# A nanobody against the NAD-binding domain of phosphogluconate dehydrogenase

The target was the NAD-binding domain protein of phosphogluconate dehydrogenase (decarboxylating) from Bacillota.

Target sequence: MKKIGFIGVGIMGKSMVRNLMKTGYELHIYARTKAKVDDVISEGAIFHESIKECVPGCDAVITIVGFPRDVEEVYFDEGGILENADPGTYLIDMTTTSPMLAEKISKEGTEKDSMCWMRL

Starting nanobody, numbered sequentially: QVQLVETGGGLVQPGGSLRLSCAASGFTFSKSDMGWARQVPGKGLEWVSYIDSDGTADYQDSVKGRFTISRDNAKSTVYLQMNSLKPEDTAVYYCATLFIYPEILRIEISWGQGTQVTVSS

This is the structural model for those sequences.
Amino acid sequence: MKKIGFIGVGIMGKSMVRNLMKTGYELHIYARTKAKVDDVISEGAIFHESIKECVPGCDAVITIVGFPRDVEEVYFDEGGILENADPGTYLIDMTTTSPMLAEKISKEGTEKDSMCWMRL
Amino acid sequence: QVQLVETGGGLVQPGGSLRLSCAASGFTFSKSDMGWARQVPGKGLEWVSYIDSDGTADYQDSVKGRFTISRDNAKSTVYLQMNSLKPEDTAVYYCATLFIYPEILRIEISWGQGTQVTVSS
Repeated sequence: MKKIGFIGVGIMGKSMVRNLMKTGYELHIYARTKAKVDDVISEGAIFHESIKECVPGCDAVITIVGFPRDVEEVYFDEGGILENADPGTYLIDMTTTSPMLAEKISKEGTEKDSMCWMRL
Repeated sequence: QVQLVETGGGLVQPGGSLRLSCAASGFTFSKSDMGWARQVPGKGLEWVSYIDSDGTADYQDSVKGRFTISRDNAKSTVYLQMNSLKPEDTAVYYCATLFIYPEILRIEISWGQGTQVTVSS
């Protein structure tokens, strides 16, 4: 596992991106406002203009958006993660999802703990 | 067991101030990153601020200059001082702590129960 897609790179997500890059992962990031993540881009993260451009080819996709409604939008909306992730991609959501949303996601993978883990 | 308990929310007039507190227990607070996020009814979650274990802070653009995050490691408490409050700051505010285990690609967030902030005339 080498390429990581990271969706929701805000002020908390930057800490995660930096830690993962230090470990040796290649970070592919998407954020709605590029200027807010220019610092992590300058540190080596690879910026993409959309989820559609960010997600293909990643071994795993991490989301940190906080709440179930935001998770549902990022995963299931047109141009979202599920539409663009390759088969075998690990999907790691860092939020507590609703039971109904967690059930919908888990059809493709196995949920292990407080993190939603899924493989396509 | 990680526990995060927010206090200090309430009803305030536009231009007013509030100070949120988050009491933490069940982990080594002095070595953790802490943050605040907010949920506006009918909208998604947005991250407001974070502070690392060294006390270095960052803020979303809409609150820069108005909000200040700080920590007191002796009390295992993180604060959010909110000045010049606007109606759009109305939300449930959540305290969070972040645990990263990069060698196994594991990231954990623990959340508090939230405290309501309402900015209204």

All structures and judgements of binding below were computed rather than measured.

## Hydrophobic contacts and salt bridges of CDR2 and CDR3

The first candidate, L105E in the binder's CDR3, was checked in silico and looked like a downgrade. L105 had rested against target residues M1, I4, L20 and I92, whereas the glutamate variant could not be placed reliably. The likely cause was the cost of burying a charge among hydrophobic side chains.

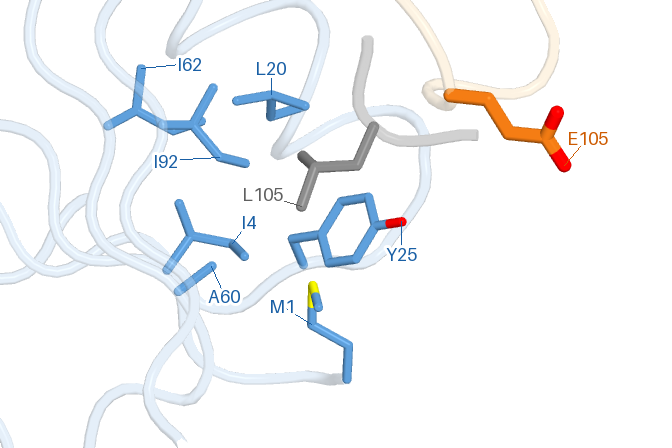
L105E overlaid on the earlier pose, with the old side chain gray, the new one orange and target residues, including M1, I4, L20 and I92, blue. The close-ups each come from a single predicted structure, whose polar contacts are dashed; the discussion ignores those that don't recur across predictions.

Against the target, the CDR2 candidate Y50K was predicted to perform worse than the running best. The tyrosine had lain against target I11 and M12, and with lysine no dependable binding geometry emerged. A flexible, charged side chain was probably a poor cover for this nonpolar patch.

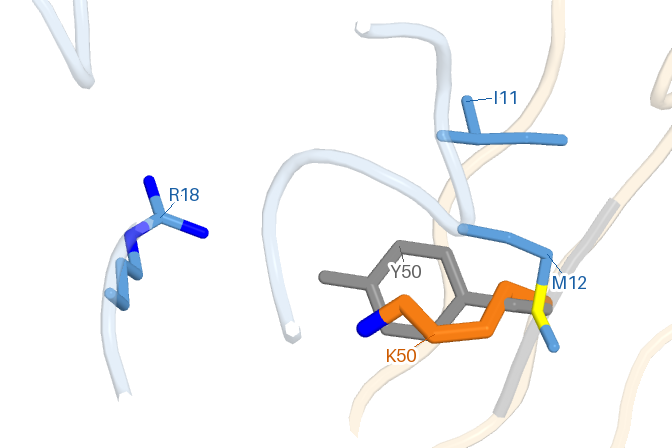
Y50K overlaid on the earlier pose, beside target I11, M12 and R18.

A brief assessment of D58I with R106F suggested that the pair hurt predicted binding. Binder D58 had touched target I11 and formed a salt bridge with K14, while binder R106 had paired with target D113. Both charges were removed and the complex became uncertain, but the effects of the two swaps could not be separated.

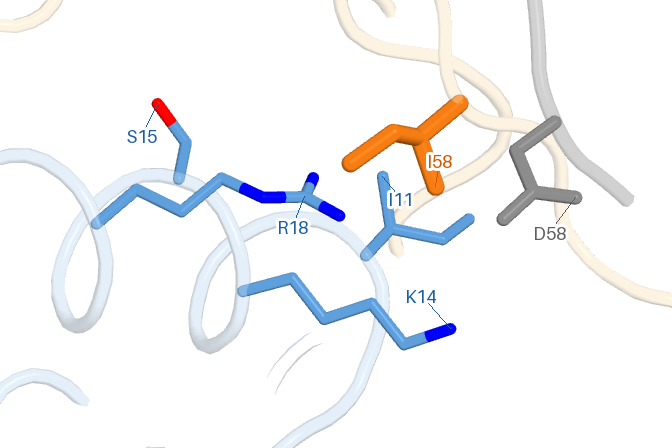
D58I with target I11, K14, S15 and R18.

In the case of L105R, modelled binding suffered. Like glutamate, arginine yielded no trustworthy placement where leucine had met target M1, I4, L20 and I92. That both charges fared badly pointed to a need for hydrophobic character.

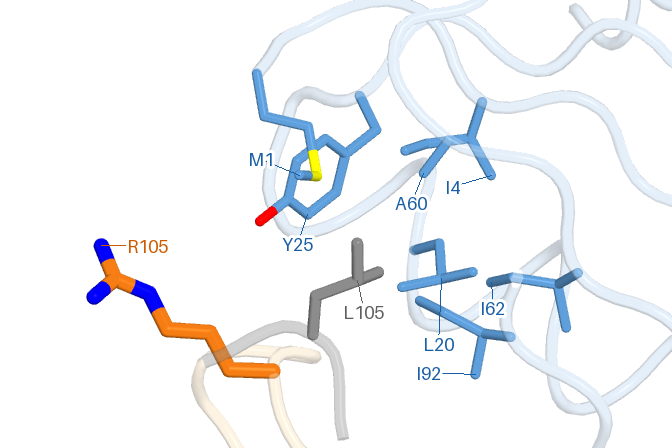
L105R overlaid on the earlier pose, among target residues including M1, I4, L20 and I92.

## CDR3 and the methionine-rich surface

For I109R, the predicted trend in binding was flat. Arginine kept the isoleucine's contact with target M94 and added a hydrogen bond to its backbone, but the binder shifted and its R106 lost the salt bridge to target D113. These changes may have offset one another, and the swap was not retained.

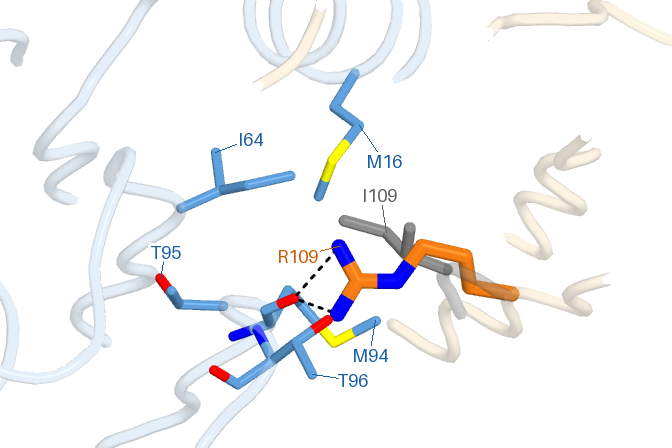
I109R with target M16, I64, M94, T95 and T96.

Examined computationally, L105S appeared to be a step down. Serine was presumably too small and polar to replace leucine against target M1, I4, L20 and I92, and no convincing complex was found. Avoiding charge at this position was therefore not enough.

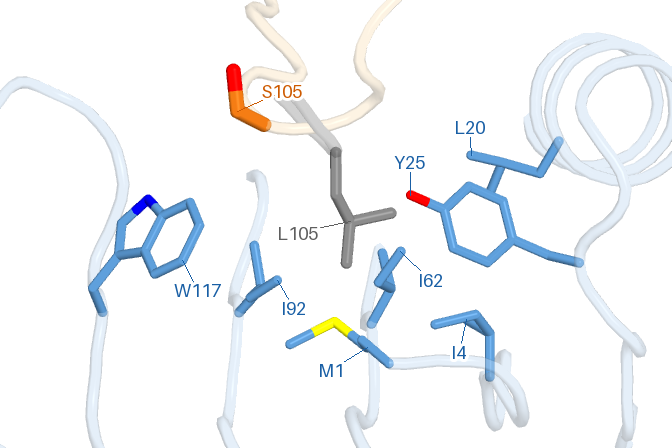
L105S overlaid on the earlier pose, with target residues including M1, I4, L20 and I92.

The R106K candidate performed on par with the running best in the predictions. Arginine had formed a salt bridge with target D113, whereas lysine found no lasting partner and the binder moved. The bridge thus seemed dispensable.

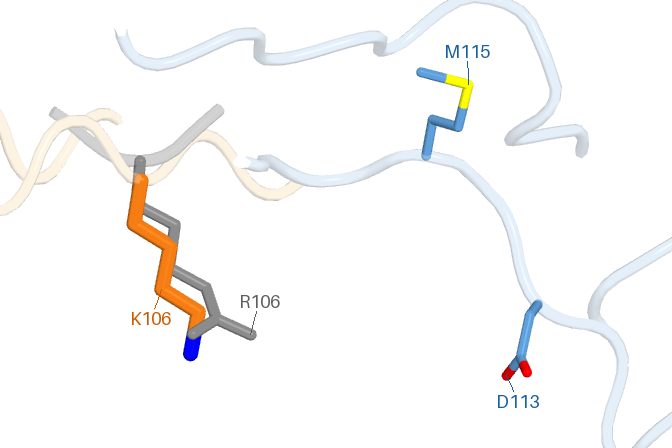
R106K with target D113 and M115.

On a first look, L98N seemed neutral for predicted binding. Leucine had touched target M12 and M16, and asparagine kept only M16. Binder L105 also lost target L20, and binder R106 its bridge to D113. The contacts did not explain why these losses were tolerated, and the starting design remained the running best.

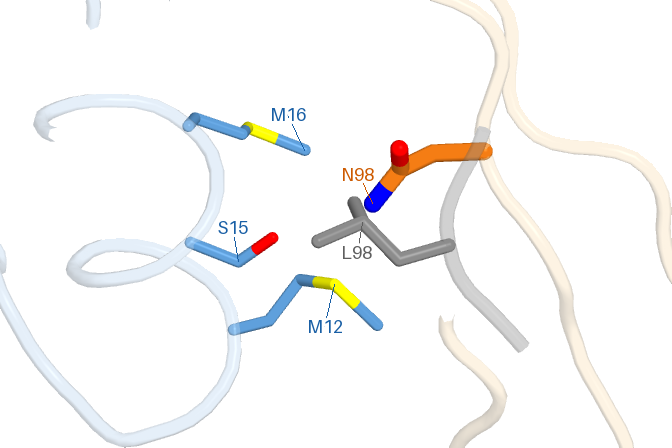
L98N with target M12, S15 and M16.

As for I107L, computed binding improved, and this candidate became the running best. Isoleucine had contacted target M16, I62 and M94; leucine retained only the methionines, and the bridge from binder R106 to target D113 disappeared. No added contact accounted for the gain, although leucine, which branches farther from the backbone, may have fitted the methionines more comfortably.

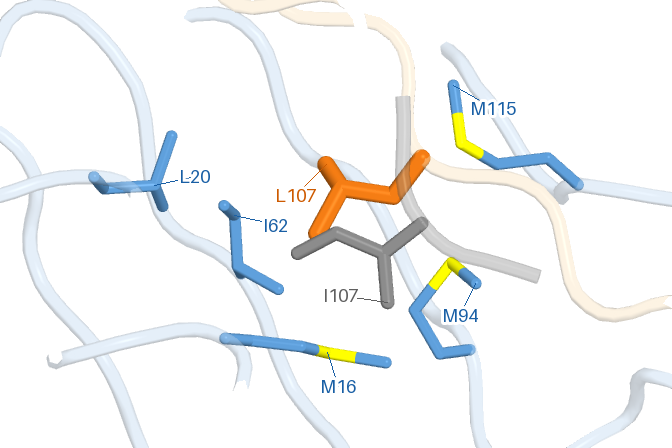
I107L among target M16, L20, I62, M94 and M115.

## Along the target helix from I11 to N19

With Y50F, predicted binding moved in neither direction, so tyrosine was kept. In the running best, Y50 lay against target I11 and S15 and hydrogen-bonded to the latter. Phenylalanine gave up that bond while touching I11, M12 and S15, which suggested that the hydroxyl was not essential.

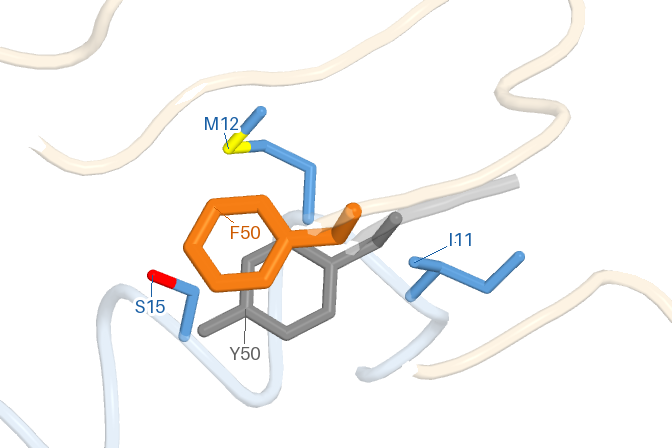
Y50F with target I11, M12 and S15.

An in silico check of the CDR3 swap I100V indicated an upgrade, and it was carried forward alongside I107L. Both isoleucine and valine rested on target N19, so the contacts left the difference unexplained. The smaller side chain may simply have been easier to accommodate beside this polar residue.

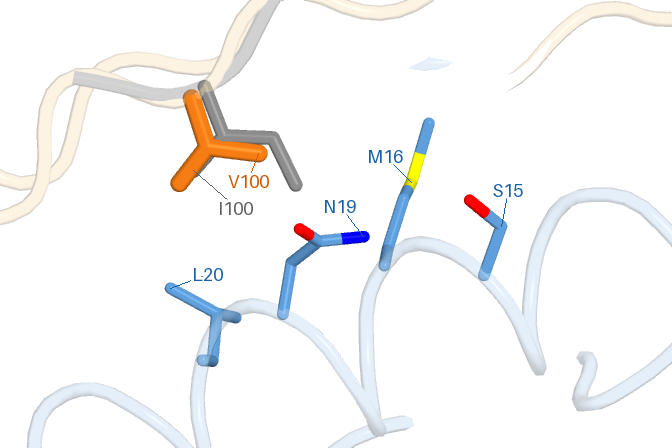
I100V with target S15, M16, N19 and L20.

The candidate combining D58S and L107V was predicted to perform far worse than the running best. Binder D58 had formed a salt bridge with target K14, despite lying near the like-charged D39, and binder L107 had covered target M16 and M94. The variant had no reliable docked arrangement. Serine could not supply the charge and valine may have lacked the reach, but neither swap was tested alone.

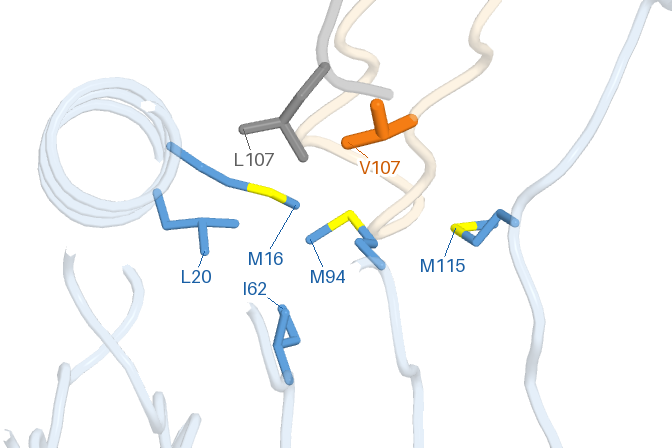
L107V with target M16, L20, I62, M94 and M115.

## CDR3 positions 107 to 109

A short evaluation of E108D suggested no effect on modelled binding. Glutamate had only grazed target M94, whereas the shorter aspartate formed a salt bridge with target R119. Such pairs often yield little when water competes for both charges, which may have applied here. The swap was set aside.

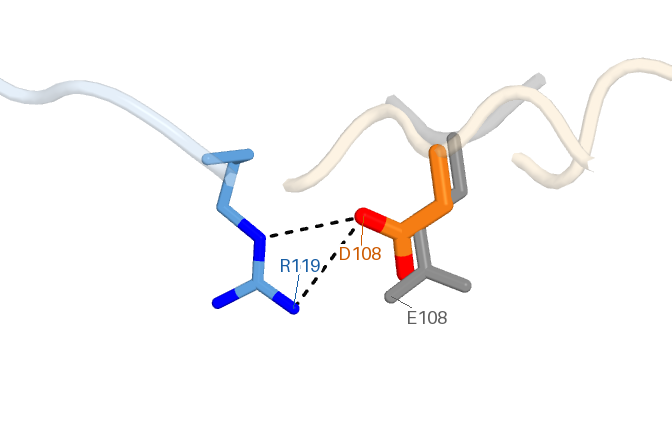
E108D with target R119.

When L107I was paired with I109F, predicted binding suffered, and neither swap was kept. The restored isoleucine still touched target M16 and M94. Phenylalanine kept the contacts of I109 with those same methionines and added target M12, while binder R106 regained its bridge to target D113. Extra contacts thus did not ensure a better design. The decline agreed with the earlier preference for leucine at 107, although the bulky ring might also have contributed.

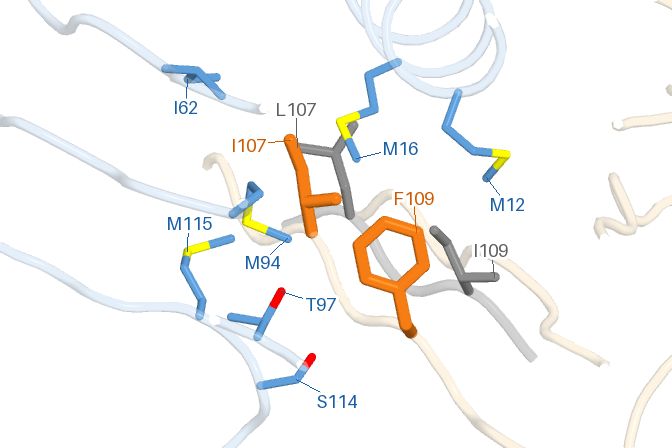
L107I and I109F with target residues including M12, M16 and M94.

## CDR2 and the patch at I11 and M12

For Y50I together with Y59R, the direction of predicted binding was upward, and both swaps entered the running best. Y50 had lain against target I11 and S15, whereas isoleucine met I11 and M12, a more uniformly nonpolar pairing. Binder position 59 only brushed I11, as either tyrosine or arginine. Elsewhere, binder W47 and D58 gained contact with I11, and binder I109 formed a backbone hydrogen bond to target S114. Closer packing around I11 was a plausible explanation, but neither swap could be credited alone.

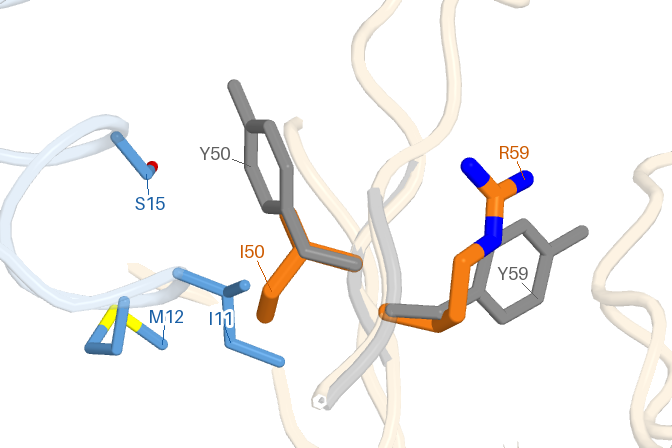
Y50I and Y59R with target I11, M12 and S15, the old binder overlaid on the new pose.

## The interface as a whole

The best design overall carried Y50I, Y59R, I100V and I107L. It was predicted to bind far better than the starting nanobody, although confidence in its modelled interface was only moderate.

Final sequence: QVQLVETGGGLVQPGGSLRLSCAASGFTFSKSDMGWARQVPGKGLEWVSIIDSDGTADRQDSVKGRFTISRDNAKSTVYLQMNSLKPEDTAVYYCATLFVYPEILRLEISWGQGTQVTVSS

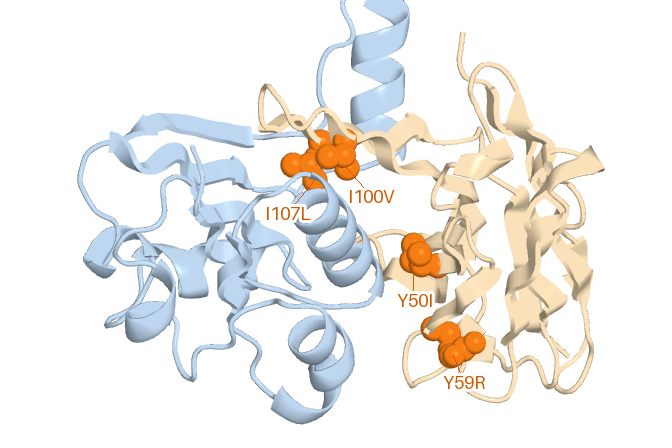
The whole final complex, with the target pale blue, the binder pale orange and the side chains that differ from the start as orange spheres.

The predictions favored a largely hydrophobic interface built from medium-sized aliphatic side chains. In CDR3, this meant leucine at 105 against target M1, I4, Y25 and I92, leucine at 107 against target M16, M94 and M115, and the smaller valine at 100 beside target N19. Binder position 50 suited an aromatic or aliphatic residue, which joined framework W47 over target I11 and M12. Binder positions 98, 108 and 109 each tolerated a swap without benefiting from it.

Among polar contacts, binder D58 opposite target K14 seemed worth preserving, although it was only ever replaced alongside another swap. Binder D33 hydrogen-bonded to target S15 and N19 but was never varied, and salt bridges to target D113 or R119 brought no evident advantage. The predictions argued against charged or small polar residues at 105, lysine at 50 and, more tentatively, β-branched residues at 107. On the whole, they favored adjusting the shape of nonpolar side chains over adding charge.